Mutating a nanobody against a Streptomyces cupin domain protein

The target, a cupin domain-containing protein from Streptomyces: MAVDGSGTHTTALVRWEPGTDTSPAGVVRHDGWEEVYLLEGSMRDLTLGETFSRGFYTCRPPGMPHGPWVSEEGVTMLVITYPEAAAGR

The starting nanobody, numbered sequentially like the target: QVQLQESGGGLEQPGGSLRLSCATSGVTSSIYLMGWYRQAPGKQRELVATFISTGPPYYADFVEGRFTISRDNAKNTVYLQMNGLRPEDTAVYYCHAFVIDRELRRGRDYWGQGTQVTVSS

This is the structural model for those sequences.
Amino acid sequence: MAVDGSGTHTTALVRWEPGTDTSPAGVVRHDGWEEVYLLEGSMRDLTLGETFSRGFYTCRPPGMPHGPWVSEEGVTMLVITYPEAAAGR
Amino acid sequence: QVQLQESGGGLEQPGGSLRLSCATSGVTSSIYLMGWYRQAPGKQRELVATFISTGPPYYADFVEGRFTISRDNAKNTVYLQMNGLRPEDTAVYYCHAFVIDRELRRGRDYWGQGTQVTVSS
């Protein structure tokens, strides 16, 4: 995990183990922008019924609801988060 | 090419009502969310209401039951009925769509040009 000097802009490699299921957390939202790039494996969005796999990229605006997710085989992803003011950089 | 066109903004008195419309065109992929954000001067854009896929709508807490999102799939149009308007609802209201493009392997955001809602104090 890398965090910029201010601690408000983060970049992380995130691994979910096979069988990960975020259903107990439900649909979630966050206050800042979130970019996600899938590096290995896959995850299924239970609301959309869509499975995303290696190579998939998305950028979500602040407050956008998403999930819950299931990753049967596990997934590795690059996750980048930052506040809206930093998006103009 | 996805295009979003808002209409229905305007000037209202406190307690009044407005109905916003957003027509979509050019959508050939899955729409994950479609709804409304707003932005007041000097503030960050904030979610007002959205449909998540085919599920029930999601509302921000500040809506407090005053706004209702609806859709007409035959017209590819989403509406926001705004009742009980307050001066703090004054903002530019943006239509937003989050579209899954499987060929490009991307989730993409589309925004309309915005429509001004002004509620006098």
């Amino acid at each position: 995990m890398a965090v910029d000097g201010s601690g408000t802009h983060t970049t992380a490699l995130v691994r979910w183990e096979p069988g990960t299921d975020t259903s107990p957390a439900g649909v979630v939202r966050h206050d800042g922008w979130e970019e996600v790039y899938l590096l290995e494996g896959s995850m299924r969005d239970l609301t959309l019924g869509e499975t995303f796999s290696r190579g998939f990229y998305t950028c979500r605006p602040p407050g956008m609801p998403h999930g819950p997710w299931v990753s049967e085989e596990g997934v590795t992803m690059l996750v980048i988060t930052y506040p809206e003011a930093a998006a103009g950089r | 090419q996805v295009q979003l066109q808002e209409s229905g903004g305007g000037l209202e008195q406190p307690g009044g009502s407005l109905r916003l419309s957003c027509a979509t065109s050019g959508v050939t992929s899955s729409i994950y969310l479609m709804g409304w954000y707003r932005q007041a001067p000097g503030k960050q854009r904030e979610l007002v209401a959205t449909f998540i896929s085919t599920g029930p709508p999601y509302y921000a807490d500040f809506v407090e039951g005053r706004f209702t999102i609806s859709r007409d799939n035959a017209k590819n149009t989403v509406y926001l009925q705004m009742n009980g308007l307050r001066p703090e609802d004054t903002a530019v209201y943006y239509c937003h769509a989050f579209v899954i493009d499987r060929e490009l392997r991307r989730g993409r955001d589309y925004w309309g040009q915005g429509t001004q809602v002004t509620v006098s104090s």

Every structure and every effect on binding described here is computed, not measured.

1. What happens when the nanobody takes R105E and R106K in CDR3? Result: The pair is predicted to be harmless, and the starting design remains the reference. E105 loses the arginine's hydrogen bonds to target S53 and R54, but still lies against F56 and pairs backbone to backbone with Y57. K106 keeps the contact with target Y57, and binder R102 gains a hydrogen bond to the target's T51 backbone. Tolerance of a charge reversal suggests that the backbone pairing matters more here than the charge.

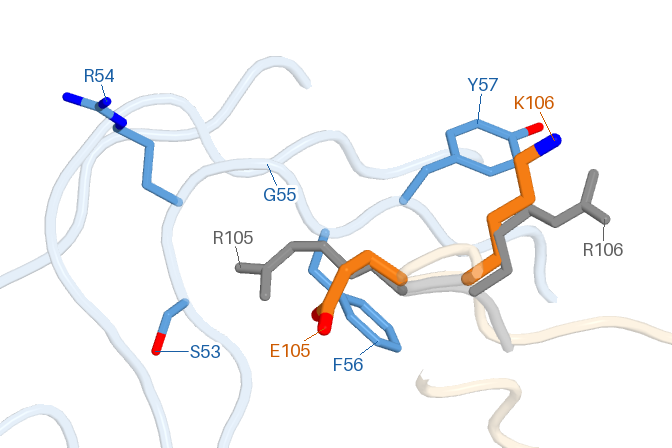
R105E and R106K beside target S53 to Y57, with old side chains gray, new ones orange and target residues blue. Each close-up shows one of several predicted models, with close polar atoms joined by dashes; the text follows the consensus of the predictions, so the two can differ.

2. How does L33I in CDR1 compare? Result: Predicted affinity is about the same, so the mutation is not kept. Leucine touches M64 and P65 in a target loop, whereas isoleucine, branching closer to the backbone, reaches only M64. Either aliphatic shape seems acceptable against this nonpolar surface.

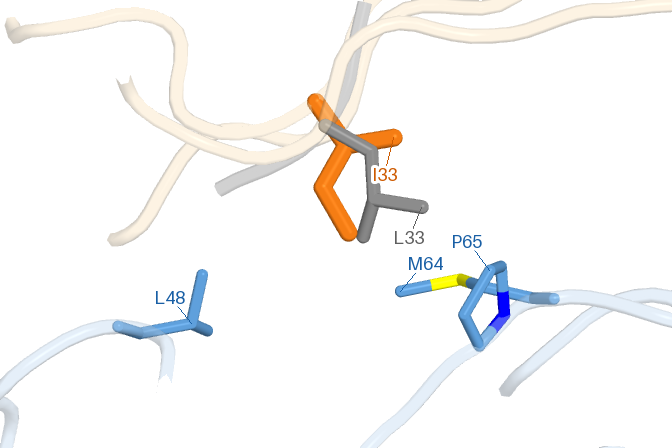
L33I with target L48, M64 and P65.

3. What about the neighboring CDR1 position, with Y32N? Result: This is expected to enhance affinity, and it becomes the new reference. The tyrosine rests against target D45, L48, M64 and H66, with hydrogen bonds to D45 and the G67 backbone. Asparagine merely grazes L48 and E50. Lost contacts do not explain a gain, though perhaps the large ring keeps the rest of the nanobody from seating well.

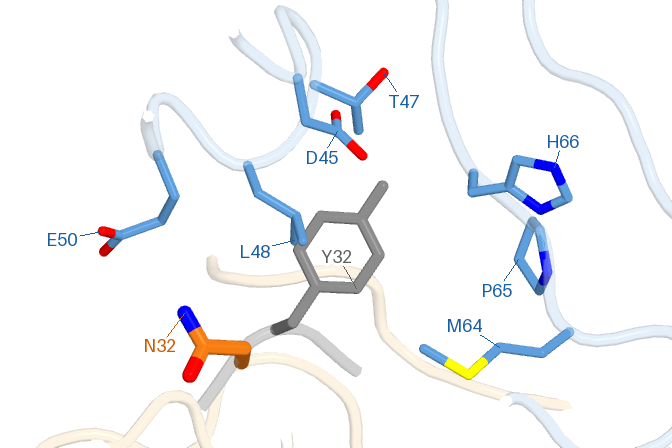
Y32N with target D45, L48, E50, M64 and H66.

4. With N32 in place, what do R105K and G107L in CDR3 do? Result: They are strongly disfavored by the calculation and are dropped. The variant has no reliable placement on the target. In the reference, R105 hydrogen-bonds to target S53 and R54, and both R105 and G107 pair with the Y57 backbone. Since position 105 has already tolerated glutamate, the leucine is the likelier cause, although this trial cannot separate the two.

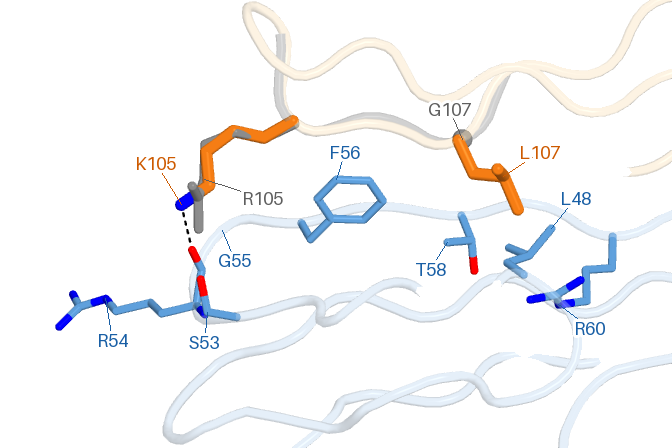
R105K and G107L near target S53 to F56 and T58.

5. How does CDR3 respond to F98K with D101E? Result: The predicted effect is strongly negative, and the reference stands. F98 lies against target M64, while D101 only brushes F56. No dependable complex emerges for the variant. Putting a charge where a ring meets methionine is plausibly more costly than lengthening a peripheral acid, but neither mutation is tested alone.

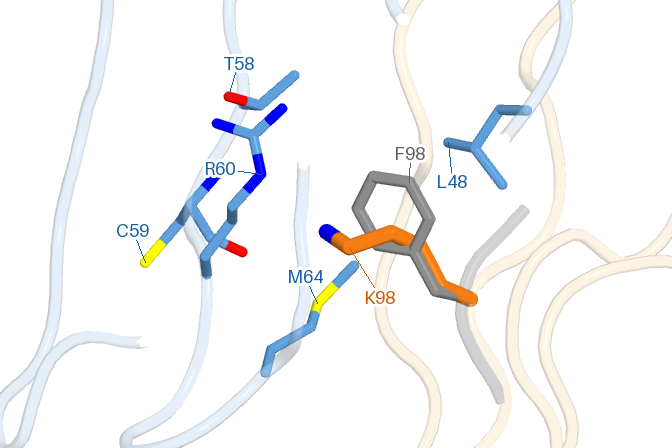
F98K, laid onto the reference pose, with target L48, T58, R60 and M64.

6. What does R106I do on its own in CDR3? Result: It is expected to reduce affinity and is not kept. Both side chains make only glancing contact with target F56 and Y57, so the local contacts say little. Elsewhere, the binder gains hydrogen bonds to the backbone of target T47, L48 and P62. It loses the L33 contact with target P65, the Q39 bond to E84 and the R105 bond to the S53 backbone. Isoleucine may shift the way the loop sits.

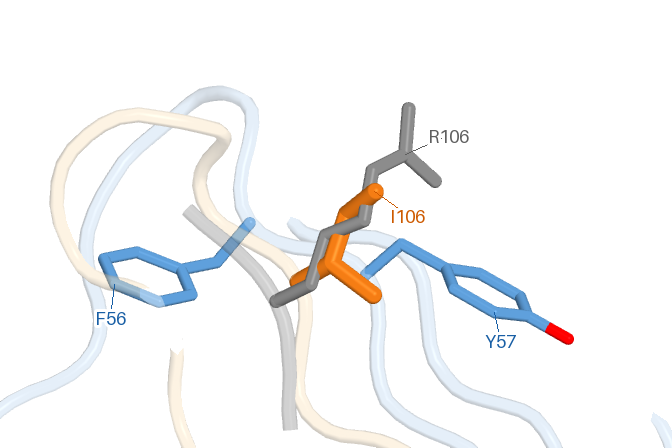
R106I beside target F56 and Y57.

7. What follows from I100R and G107S, both in CDR3? Result: The pair is predicted to destabilize the complex severely and is discarded, with no trustworthy binding geometry found. I100 normally rests on target E50, F52 and F56, a largely aromatic patch that may suit a hydrocarbon better than a charge. Serine also adds a side chain where G107 meets the target's Y57 backbone. Either mutation could be responsible.

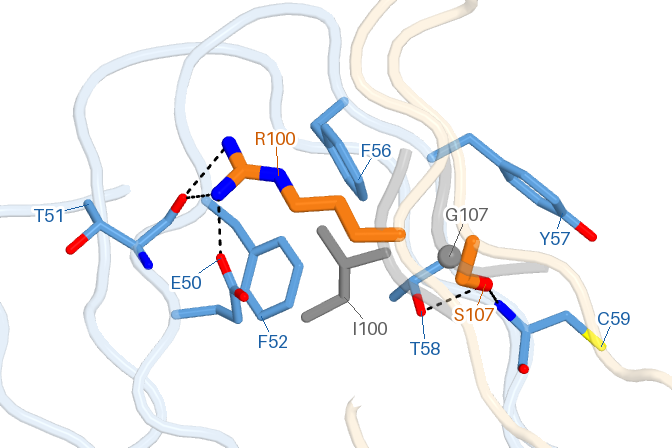
I100R and G107S with target E50, F52 and F56 to C59.

8. How does T50F in CDR2 fare? Result: The calculation strongly disfavors it, so threonine stays. Binder T50 sits against target P65, and with phenylalanine the model cannot settle on a bound arrangement. A space that fits threonine probably has no room for a ring, however well aromatics stack on proline elsewhere.

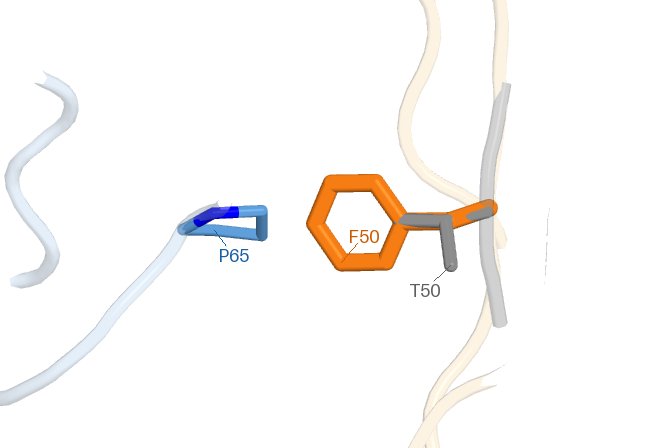
T50F, laid onto the reference pose, beside target P65.

9. What if CDR3 carries R106V and G107Q? Result: A large loss of affinity is predicted, and neither is kept. The light contact of R106 with target F56 and Y57 and the backbone pairing of G107 give way to an uncertain placement. Valine may share isoleucine's drawback at 106. Still, this is another heavy loss involving G107, which hints that the loop needs glycine's small size or backbone freedom.

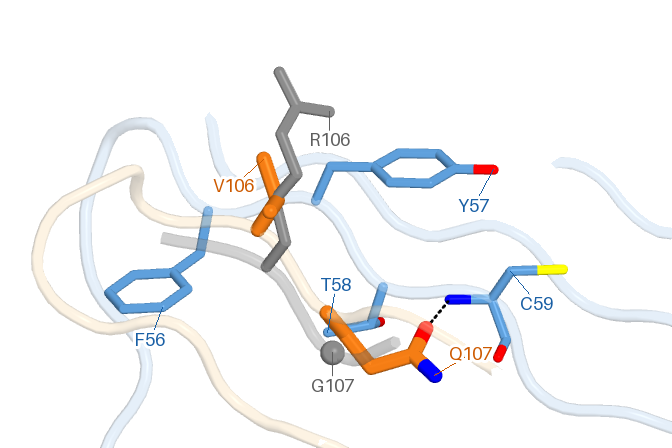
R106V and G107Q along target F56 to C59.

10. What is the effect of F98N alone in CDR3? Result: It is predicted to be very harmful, and the reference is unchanged. The ring that covers target M64 becomes a short polar amide, and no convincing complex remains. This isolates position 98, suggesting that loss of the phenylalanine could also account for trial 5.

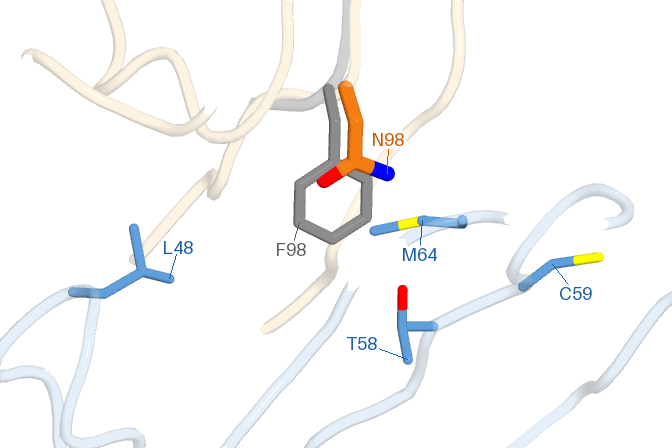
F98N with target L48, T58, C59 and M64.

11. How do L33W in CDR1 and I100L in CDR3 work together? Result: The predicted effect is negative, so both are set aside. W33 retains leucine's contacts with target L48, M64 and P65 and adds a hydrogen bond to the P65 backbone. L100 keeps target F52 and F56 but loses E50, while binder F98 newly touches target T58. Tryptophan's bulk or leucine's different branching could be the cost; added contacts do not guarantee a better prediction.

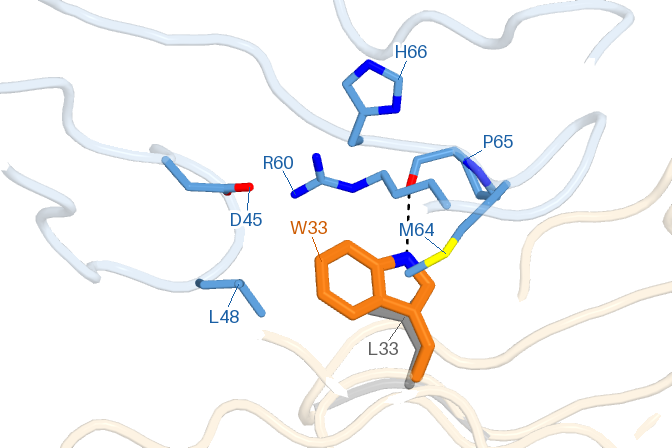
L33W with target D45, L48 and M64 to H66.

12. What does Y58V do in CDR2? Result: It is expected to reduce affinity and is not adopted. Like the tyrosine, valine touches target R29, and it also reaches P65. Binder T54 gains hydrogen bonds to the target backbone at L46 and T47, but framework Q39 loses its bond to target E84. An aromatic face may be a better partner for arginine than a small aliphatic group is.

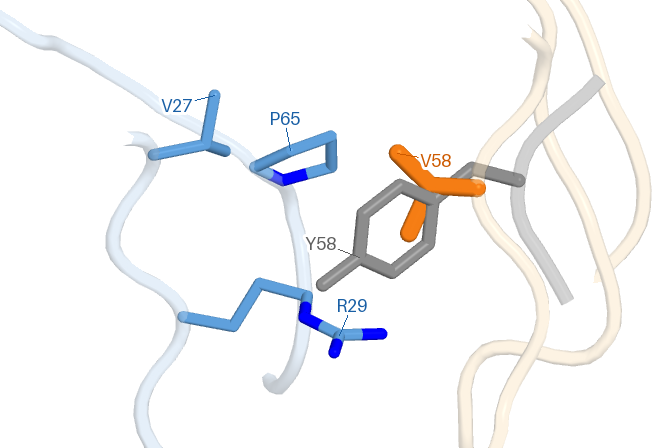
Y58V with target V27, R29 and P65.

13. And I52T, also in CDR2? Result: The calculation disfavors it, and isoleucine is retained. Binder I52 spans target T47 and P65, whereas the smaller, more polar threonine reaches only T47. Binder F98 picks up target L48, and R105 loses its bond to the target's S53 backbone. Reduced nonpolar cover of P65 is a reasonable explanation.

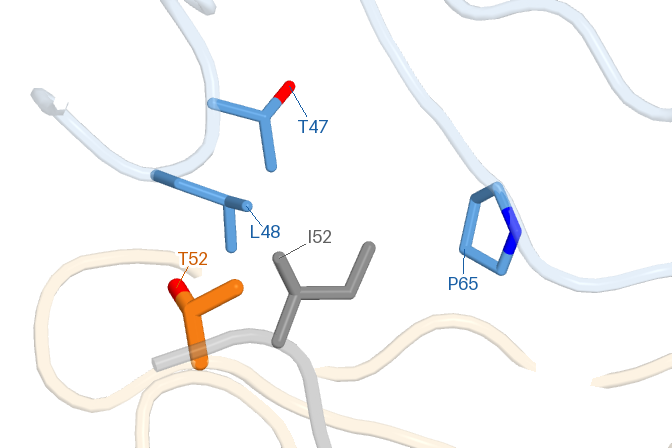
I52T with target T47, L48 and P65.

14. What comes of T50S in CDR2 with F98L in CDR3? Result: Together they are predicted to destabilize the complex greatly, and both are dropped. The variant cannot be placed with confidence. Serine removes a methyl group from the residue facing target P65, and leucine replaces the ring on M64. Earlier results make position 98 a suspect, but the serine may contribute.

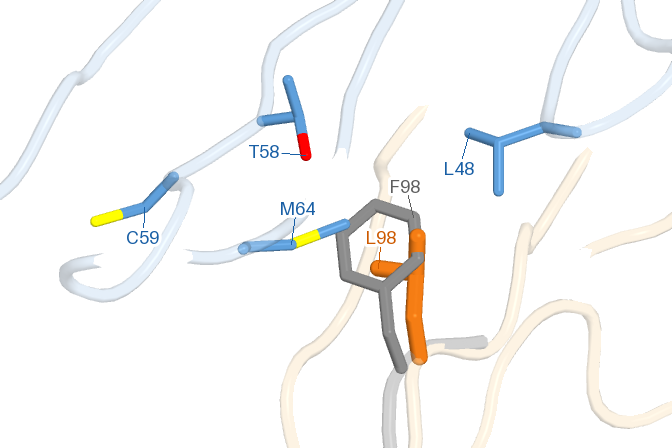
F98L with target L48, T58, C59 and M64.

15. What happens with R105K and D109N in CDR3? Result: The pair is expected to enhance affinity greatly and joins N32 in the new reference. D109 only skims target C59, R60, P61 and M64, while N109 hydrogen-bonds to the C59 backbone. K105 keeps most of arginine's interactions and adds contact with target G55. Binder H96 loses target P61, and I100 loses F56. Unlike aspartate, asparagine can donate a hydrogen bond and carries no charge to bury. That may explain the gain, though neither mutation is isolated.

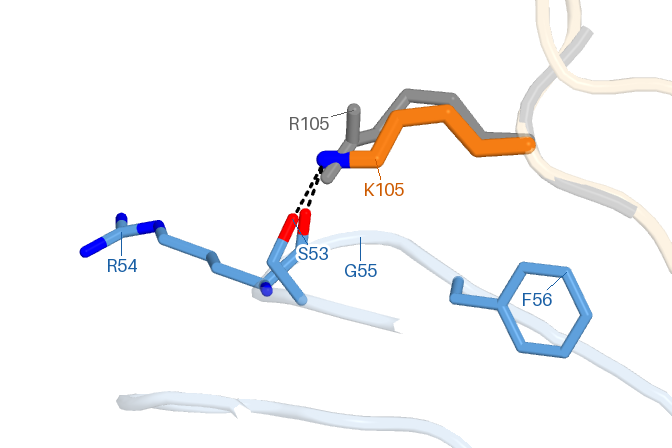
R105K beside target S53, R54, G55 and F56.

16. On this reference, how do R102Y and G107F in CDR3 fare? Result: They are predicted to be very harmful and are not kept. Y102 replaces a salt bridge to target E50 with a hydrogen bond and side-chain contact. F107 still pairs with target Y57 and now touches L48, F52, F56 and T58, but glycine's backbone bond to T58 is gone. Despite gains elsewhere, including a salt bridge from binder R45 to target E84, K105 and R106 lose bonds to target S53 and G55. The new ring may push the loop out of position.

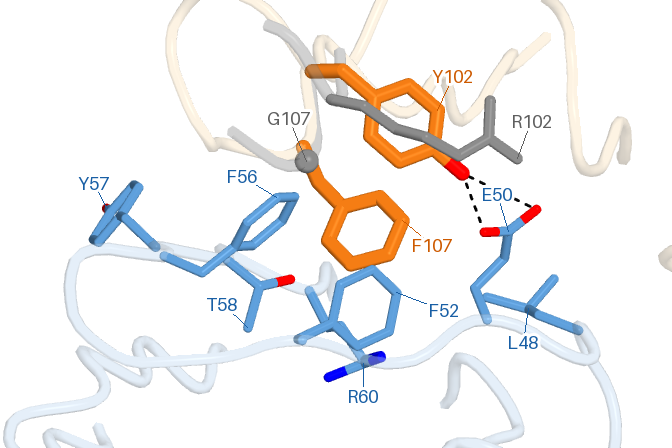
R102Y and G107F with target L48, E50, F52 and F56 to T58.

17. What if R102Y is paired instead with L104A in CDR3? Result: The predicted effect is neutral, and the reference stays. Y102 again trades the salt bridge for a hydrogen bond and contact with target E50, while neither residue at 104 steadily touches the target. The salt bridge therefore looks replaceable, which points to G107F as the main cause of the loss in trial 16.

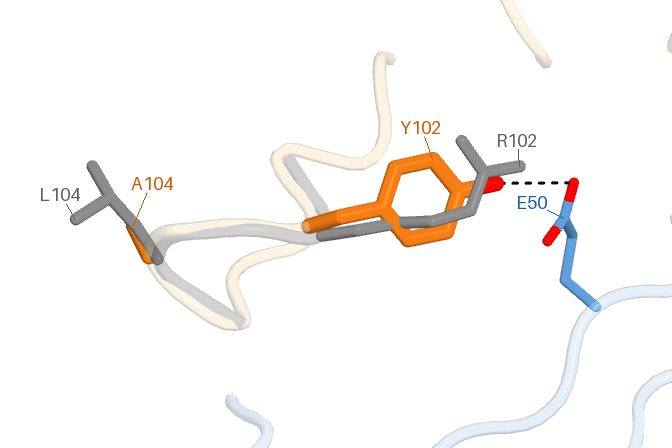
R102Y and L104A, with target E50.

18. What does F98T do in CDR3? Result: It is expected to reduce affinity sharply and is discarded. Phenylalanine bridges target T58 and M64, but threonine touches only M64. Given the losses in variants with lysine, asparagine or leucine here, the site appears to need a broad aromatic side chain.

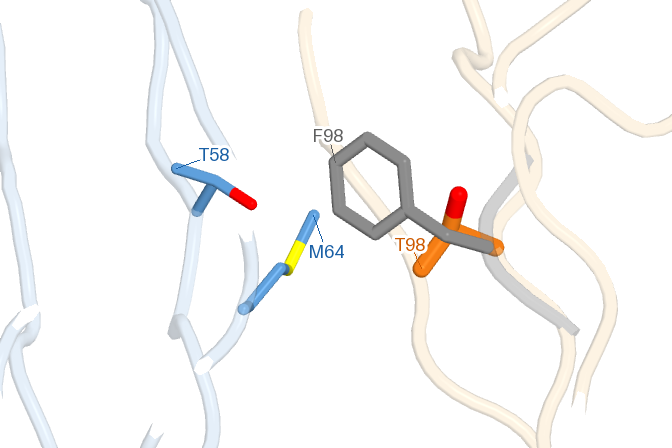
F98T with target T58 and M64.

The best design is the one from trial 15, carrying Y32N, R105K and D109N. It has a confidently modelled interface and is predicted to bind far better than the start.

Its sequence: QVQLQESGGGLEQPGGSLRLSCATSGVTSSINLMGWYRQAPGKQRELVATFISTGPPYYADFVEGRFTISRDNAKNTVYLQMNGLRPEDTAVYYCHAFVIDRELKRGRNYWGQGTQVTVSS

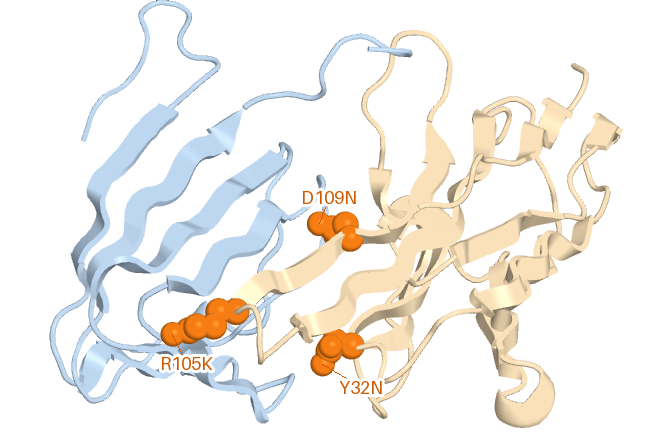
The final complex, with the target pale blue, the nanobody pale orange and the mutated side chains as orange spheres.

What does this target want from a binder? The predictions favor a CDR3 that runs along the target's G55 to C59 strand and hydrogen-bonds to its backbone. That means glycine at binder position 107, since every variant replacing it fares far worse, although always alongside another mutation. Lysine at 105 and asparagine at 109 are favored as a pair. Position 106 does better with a long basic side chain than a branched nonpolar one. Position 102 can meet target E50 with arginine or tyrosine, and isoleucine is the best-supported choice at 100, against target F52.

The predictions also favor closely fitted, mostly nonpolar cover for the target's P61 to P65 loop. Binder F98 lies on M64, with leucine or isoleucine at 33 nearby. Binder T50 and I52 meet P65, framework Y37 and W111 meet P61, and Y58 holds target R29. At 32, the small asparagine is preferred to tyrosine. The changes to avoid are replacing F98 or G107, putting a ring at 50, and shrinking I52 or Y58.